The target is the capsule synthesis protein CapA domain-containing protein.

Target sequence: MLARGIDMIQEHSCDPKIYEGNGLNAHGYVQLAEAANGPLPHKNDRGPDYVWGDALSVLKSRQPDLRLINLETSVTTSMTPWPTKAIHYKMHPNNVNILKAAEIDCCILSNNHTADWGLHSLKDTMCTLNNTSILYAGAGFNENEAVRPAVFSLPGKGRVLVFGVGHISSGVPDKWRAGETQEGLFMLDVHHPIRTSKQLRSIINNFREKDDIVVLSIHWGGNWGFNVDEYLTEFAHAAIDDSGVDLVHGHSSHHVKGLEVYKGKLVIYGCGDFINDYEGITGKEQFRGDLSLMYFADLDFRDGKLNTLEMVPMRMKKLRVTHASDADVTWLASTMSRECRRFNCDVQRDGRTLKLLF

Starting binder sequence: SRRPSRRERERAERLREVLEEVGSDEPPSADELVLLHLVIFALEKGGPEARAGAIGALENLSRSDDPDVARAAAALLAEIRRS

Predicted complex (target, then binder):
Amino acid sequence: MLARGIDMIQEHSCDPKIYEGNGLNAHGYVQLAEAANGPLPHKNDRGPDYVWGDALSVLKSRQPDLRLINLETSVTTSMTPWPTKAIHYKMHPNNVNILKAAEIDCCILSNNHTADWGLHSLKDTMCTLNNTSILYAGAGFNENEAVRPAVFSLPGKGRVLVFGVGHISSGVPDKWRAGETQEGLFMLDVHHPIRTSKQLRSIINNFREKDDIVVLSIHWGGNWGFNVDEYLTEFAHAAIDDSGVDLVHGHSSHHVKGLEVYKGKLVIYGCGDFINDYEGITGKEQFRGDLSLMYFADLDFRDGKLNTLEMVPMRMKKLRVTHASDADVTWLASTMSRECRRFNCDVQRDGRTLKLLF
Amino acid sequence: SRRPSRRERERAERLREVLEEVGSDEPPSADELVLLHLVIFALEKGGPEARAGAIGALENLSRSDDPDVARAAAALLAEIRRS
């Protein structure tokens, strides 16, 4: 999440006023982080790349073909909040330079924060991204646009189509659904896995070509808890069996969740947060939301089957991504092994990284 | 920013204890947890306007459709009003 705290530490930031309480302001996010782990470097000693920290060297060493994120914020200067939200996340449009600093290729907008400042502010996010080389999926100026994938042509390898979907189980309001002439999100009802997988198949077939790799990025499930509800697993399987999906990228949990390899295809049930504003927030330490994984999925470009999955353990500290400690790498390995066991796969530590065994 | 008095720090510590106790039954969502922490920080360091804003935020949360959120907010309000 690139939200109020991450925005406030940038050279250009939104007005610090927040809707949720008169007299409260967004500097509070930074103050909570500094109270937890000490002062941030002076602003003259950091730029838009600061928040990525140790992740930049990992990206350089791995040289991935595509860099995909869930962008769980609203990119706007709007002051008109969506009325029924507890918290409203916002990033100044100038701070799209944070995404450029990590060479992000694709942002998923189909989440429960992308219209925190109303559907008109969702237009601001899309316009901001349209002025860059960064593609987005899961939102549009109308329903026909919201269902469109981000399409990436990889020289010598083929095409990758990325679809973004939101679901009400993650707190995405139903009123954020795109309409015929209304900007909004691509939303599906995954409580009906078989019916919905056929609907998704029809939509995907309007865009896919032979040998395309199809990624489904979906905002589903709650913020806390390792359990994966059966209907979510059933939908992931149906999306692979019937819809032609090759990789499921699940998000909404503020911590890592289990992985599955179903018929050779990767399912990430909850990727967790990579960058967030939660430093200094207590009460959920059993999930270790301060820890994250960088997921490096190597897919066979001919059929989308998973060759390998490497995961690099990270930690948020001083609003900056850092390598996880030795103890934290052990905790992540143990937790991922436990959570993957029910899906007939395992996770093992390999030095300071994790490997999926499937 | 001003440093909190001893009384303000003690109140903030008691509010954090109340928040931990309420959260152990059924924890609030991530968003509400963030807001509750901002409220406590404002009460610790803020002046009269920040205190009024924090109380206003808790009053709104006490009317939440989520009964656990509403209960947490009400408990924090009761603790604030005891002091």

All structures and binding outcomes below are computational predictions, and none has been measured.

## Trial 1: position 41

With Phe41→Tyr, the binder's predicted association with the target seems to hold. Both rings, in the binder's second helix, rest against Gln31 and Leu32 of a target helix. The added hydroxyl finds no hydrogen-bond partner, which may explain why it adds nothing. The starting design remains the baseline.

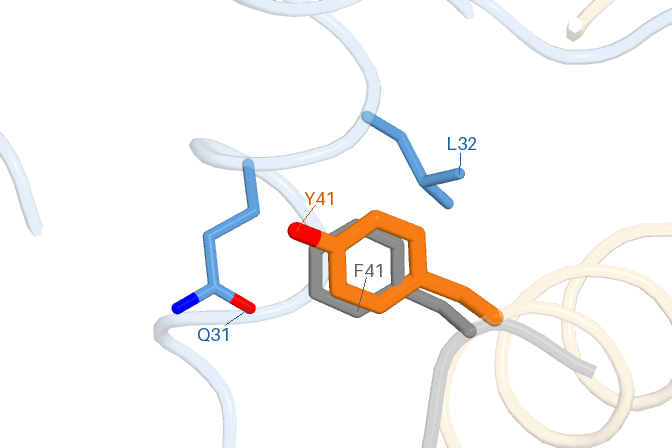
Phe41→Tyr beside target Gln31 and Leu32, with the old side chain in gray, the new one in orange and target residues in blue. In every panel, a dashed line is a polar contact in that particular model; the description keeps to bonds found in a majority of the models.

## Trial 2: position 37

Owing to His37→Asn, the modelled complex strengthens. Like histidine, asparagine hydrogen-bonds to the target's loop residue Thr282, including its backbone, and lies against Ile281, though it no longer leans on Thr282. Binder Glu32 and Leu33 gain contact with target Ala86 and Gly283, respectively. The smaller amide may preserve the polar bonds while letting the second helix settle closer. Asn37 enters the baseline.

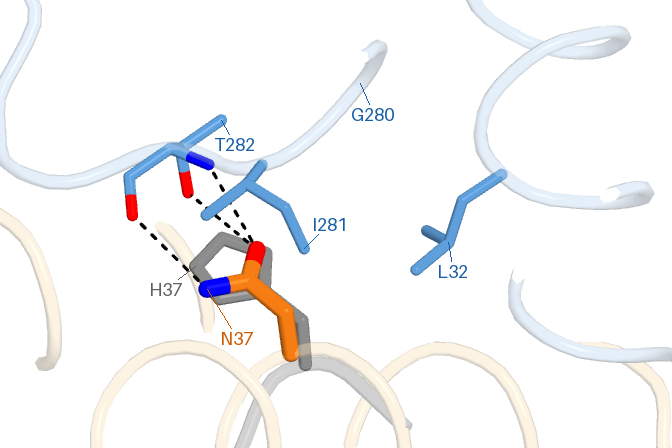
His37→Asn with target Leu32, Gly280, Ile281 and Thr282.

## Trial 3: positions 32 and 53

Glu32→Ile and Gly53→Asn together strengthen predicted binding. In the second helix, Ile32 only grazes target Ala86, which glutamate rested against. In the third, Asn53 lies against target Asn22, replacing glycine's backbone hydrogen bond. Binder Leu38 gains target Leu24, and binder Leu33 trades target Ile281 for Trp224. These nonpolar contacts may help, but neither swap can be credited alone. Both are kept.

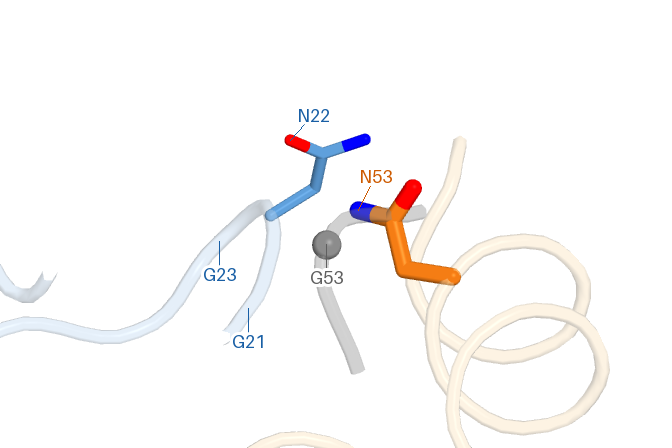
Gly53→Asn with target Gly21, Asn22 and Gly23.

## Trial 4: positions 28 and 29

With Pro28→Leu and Ser29→Leu, the predicted association deteriorates. Both sit in the loop before the binder's second helix. Residue 28 keeps its backbone hydrogen bond to target Trp224, and residue 29 still only brushes target Asn223 and Trp224. The contacts do not explain the decline, although removing proline could loosen the loop. The baseline is unchanged.

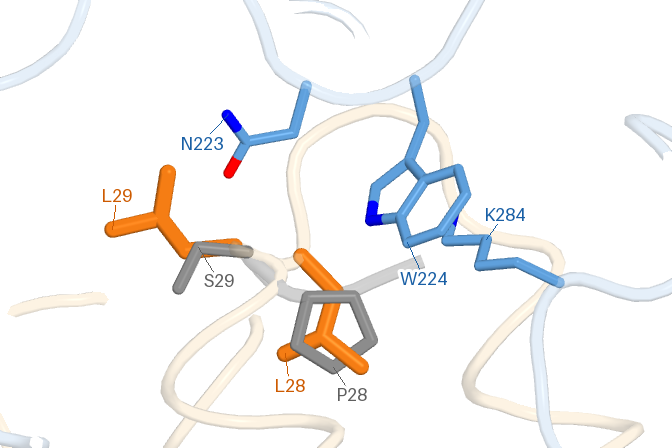
Pro28→Leu and Ser29→Leu with target Asn223, Trp224 and Lys284.

## Trial 5: positions 31 and 42

Owing to Asp31→Glu and Ala42→Phe, the computed complex weakens. Both lie in the second helix. Glu31 retains aspartate's contact with target Ile87 and hydrogen bond to His113, adding a salt bridge to Lys85 and a hydrogen bond to Asn112. Phe42 reaches target Leu24 and Gly28, while binder Leu38 loses Leu24. Despite the new contacts, the larger side chains may disturb the helix's fit. Neither is retained.

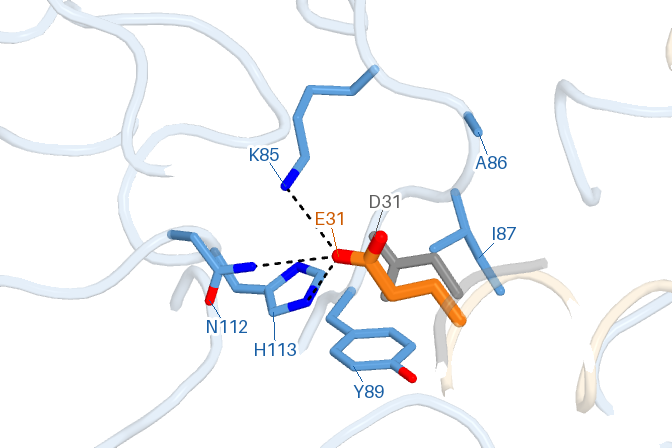
Asp31→Glu with target Lys85, Ile87, Asn112 and His113.

## Trial 6: position 34

Val34→Tyr in the binder weakens predicted binding. Valine, in the second helix, fits against target Tyr29 and Tyr278. Tyrosine keeps Tyr278 but leaves Tyr29 for Trp224 and Ile281. Despite some gains elsewhere, binder Ala30 loses target Tyr278 and binder Leu33 loses Trp224, suggesting that the ring crowds its neighbours out of this aromatic patch. Val34 stays.

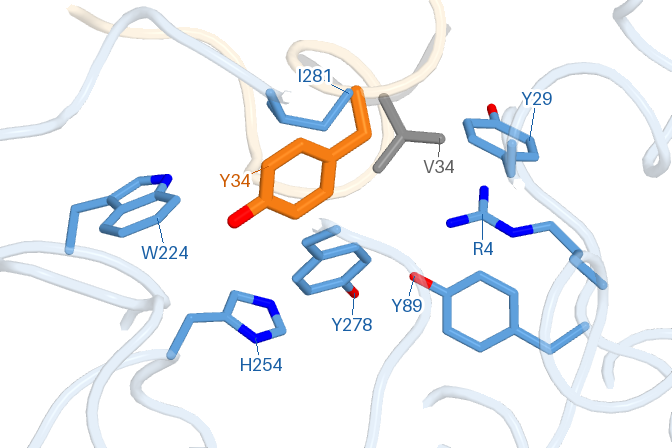
Val34→Tyr with target Tyr29, Trp224, Tyr278 and Ile281.

## Trial 7: positions 29 and 35

With Ser29→Pro and Leu35→Phe, the predicted association improves greatly. Leu35 touches only target Ile87 in the baseline, whereas Phe35 spans Ile18, Glu20, Gly21, Leu24 and Ile87. Binder Asp31 also settles against target Tyr89 and His113, and binder Ile32 against Ile87. The ring plausibly fills a partly hydrophobic space between target loops. Pro29 has as little contact as serine, but may stiffen the binder's loop. Both join the baseline.

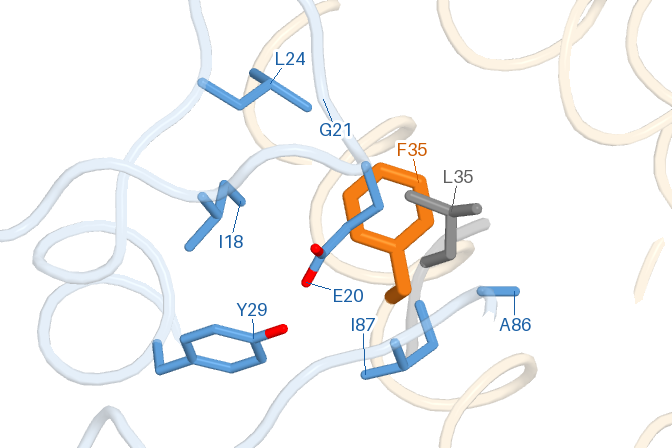
Leu35→Phe with target Ile18, Glu20, Gly21, Leu24 and Ile87.

## Trial 8: positions 16 and 35

Owing to Arg16→Asn and Phe35→Met, the modelled complex weakens sharply. Residue 16, in the first helix, loses a marginal contact with target Thr282. Met35 keeps target Glu20 and Ile87 but gives up Ile18, Gly21 and Leu24, and the contacts just gained by binder Asp31 and Ile32 disappear. A flexible chain probably substitutes poorly for the broad ring, though Asn16 may contribute. The baseline stands.

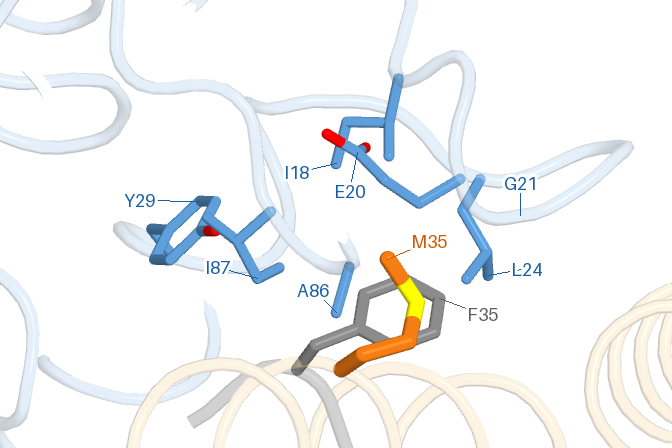
Phe35→Met with target Ile18, Glu20, Gly21, Leu24 and Ile87.

## Trial 9: positions 38 and 41

Leu38→Gln and Phe41→Tyr leave predicted binding about as it is. Like leucine, Gln38 lies against target Gly28 and Tyr29, and it also hydrogen-bonds to their backbone. Those bonds may merely repay the cost of removing water from an amide. Tyr41 matches phenylalanine's contacts with target Gln31, Leu32 and Ala35. Neither swap is carried forward.

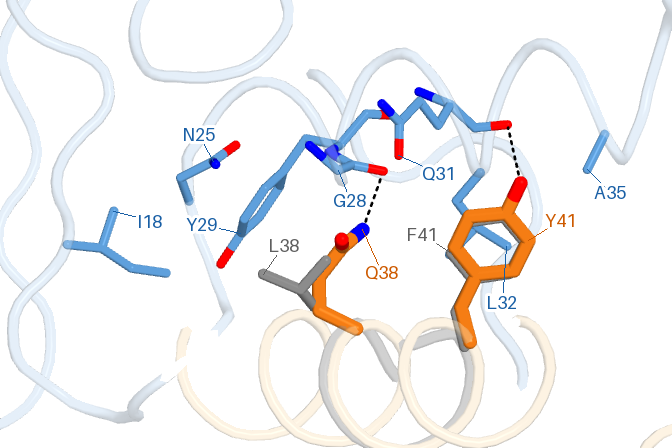
Leu38→Gln and Phe41→Tyr with target Gly28, Tyr29, Gln31, Leu32 and Ala35.

## Trial 10: positions 56 and 57

With Gly56→Glu and Ala57→Ser, the predicted association improves. Glycine has no lasting target contact, whereas Glu56 reaches from the third helix to hydrogen-bond with target Asn22. Ser57, like alanine, only skims target Glu20, Gly21 and Asn22. Binder Glu20 gains target Thr282, while binder Phe35 loses Ile18. The new hydrogen bond is a plausible cause, although the swaps are not separated. Both enter the baseline.

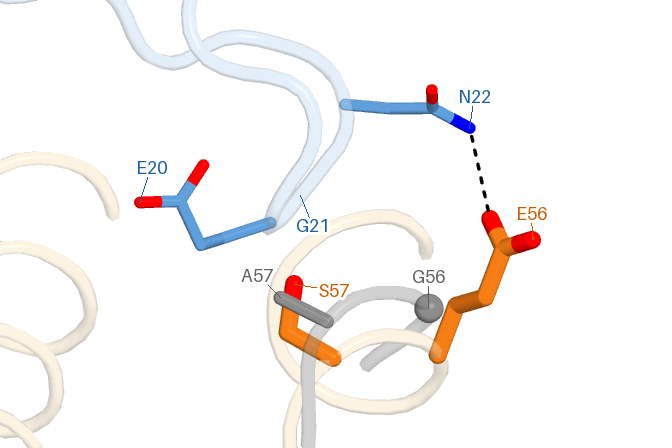
Gly56→Glu and Ala57→Ser with target Glu20, Gly21 and Asn22.

## Trial 11: positions 19 and 31

Owing to Leu19→Ile and Asp31→Glu, the computed complex weakens. Residue 19, in the first helix, stays at the fringe of target Thr282 and Gly283. Glu31 again forms a salt bridge with target Lys85 and keeps Ile87, but loses Tyr89 and His113, including the hydrogen bond. Binder Ile32 also loses target Ile87. Both trials containing Glu31 fare worse, suggesting that the shorter acid fits better, though neither isolates it. The baseline is unchanged.

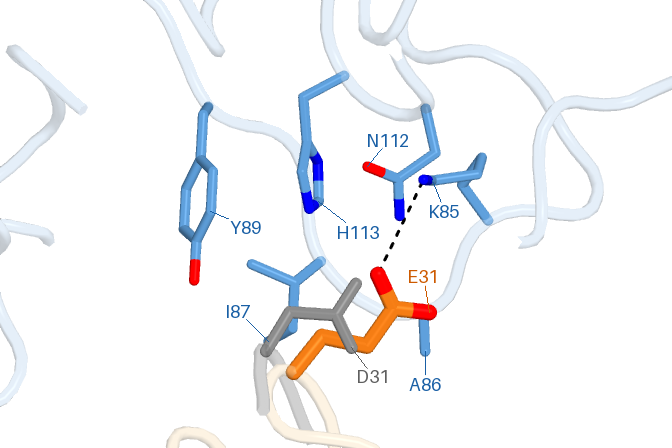
Asp31→Glu with target Lys85, Ile87, Tyr89 and His113.

## Trial 12: positions 35 and 38

Phe35→Leu and Leu38→Phe weaken predicted binding severely. Leu35 keeps target Glu20 but loses Leu24 and Ile87. Phe38 adds target Ile18 and Leu24 to leucine's contacts with Gly28, Tyr29 and Leu32. Binder Asp31 no longer rests against target Tyr89 and His113. A ring one helical turn away apparently cannot replace the ring at 35, perhaps because it does not reach Ile87. Both swaps are discarded.

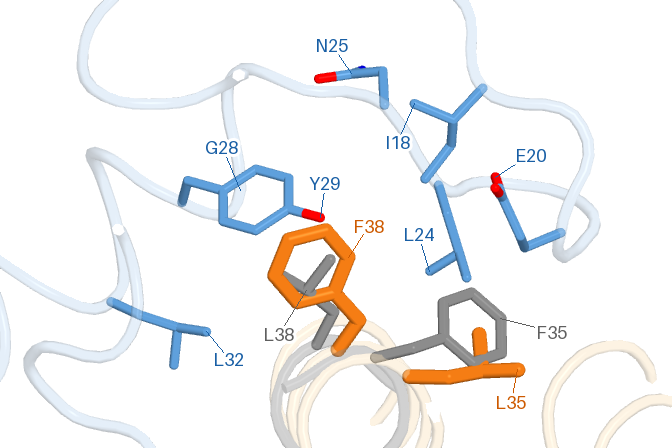
Phe35→Leu and Leu38→Phe with target Ile18, Glu20, Leu24, Gly28, Tyr29 and Leu32.

## Trial 13: positions 30 and 31

With Ala30→Val and Asp31→Val, the predicted association deteriorates. Val30 preserves alanine's backbone hydrogen bond to target Asn223 and its contacts with Asn223, Trp224, His254 and Tyr278. Val31 still meets target Ile87, Tyr89 and His113, but its side chain cannot hydrogen-bond. Losing the bond to His113 may matter, as may placing β-branched residues at the start of a helix. The baseline stands.

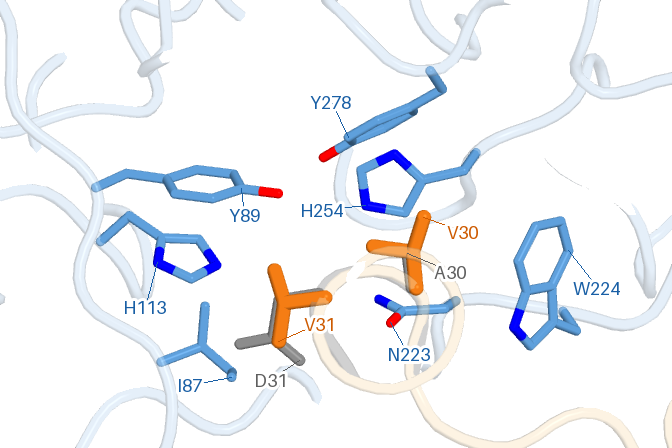
Ala30→Val and Asp31→Val with target Ile87, Tyr89, His113, Asn223, Trp224, His254 and Tyr278.

## Trial 14: positions 32 and 56

Owing to Ile32→Gly and Glu56→His, the modelled complex weakens. Glycine gives up most of isoleucine's contact with target Ile87 and may destabilize the helix. His56 touches target Asn22 without glutamate's hydrogen bond. Binder Glu20 also loses target Thr282. Any of these losses could account for the decline, and neither swap is kept.

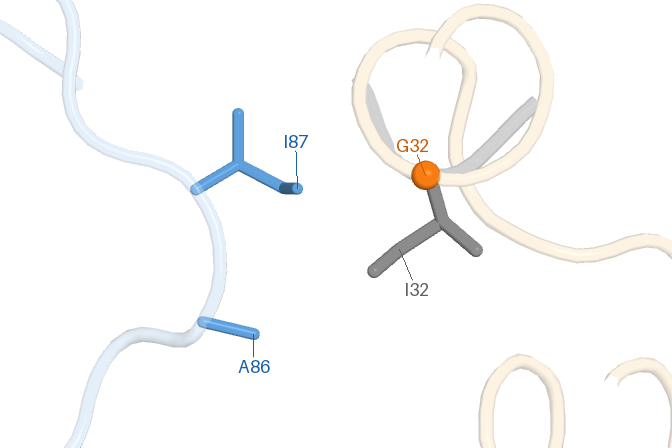
Ile32→Gly with target Ala86 and Ile87.

## The final design

The best design comes from trial 10 and is predicted to bind far better than the start. It carries Ser29→Pro, Glu32→Ile, Leu35→Phe, His37→Asn, Gly53→Asn, Gly56→Glu and Ala57→Ser.

Final binder sequence: SRRPSRRERERAERLREVLEEVGSDEPPPADILVFLNLVIFALEKGGPEARANAIESLENLSRSDDPDVARAAAALLAEIRRS

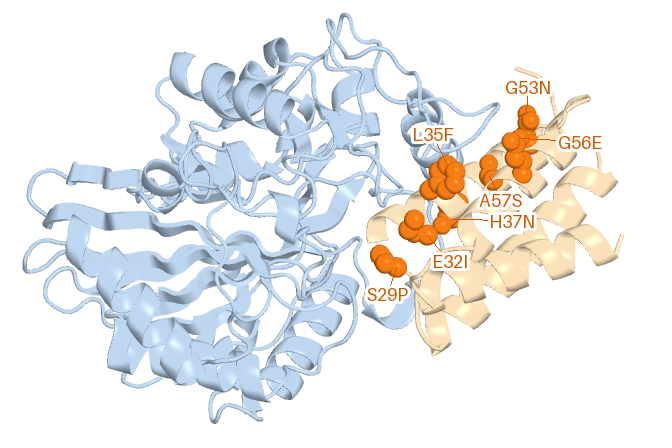
The final complex, with the target in pale blue, the binder in pale orange and side chains that differ from the start as orange spheres.

## What the predictions favor

The binder's second helix carries most of the modelled interface. The predictions favor phenylalanine at binder position 35, bridging target Leu24 and Ile87, with hydrophobic Ile32 beside it. They favor compact Ala30 and Val34 against the aromatic patch around target Tyr278. Binder position 38 accepts leucine or glutamine, and position 41 phenylalanine or tyrosine.

The favored polar groups are binder Asp31 at target His113, binder Asn37 at the backbone of target Thr282, and binder Asn53 and Glu56 at target Asn22. The best design also has prolines at 28 and 29, just ahead of the helix. Most of these preferences rest on paired swaps, so individual contributions remain uncertain.

The predictions argue against tyrosine at binder position 34 and, less directly, against glutamate or valine at 31, glycine at 32, leucines at 28 and 29, and methionine or leucine at 35. Added bulk or an extra salt bridge appears to offer little when neighbouring residues lose their hold on the target.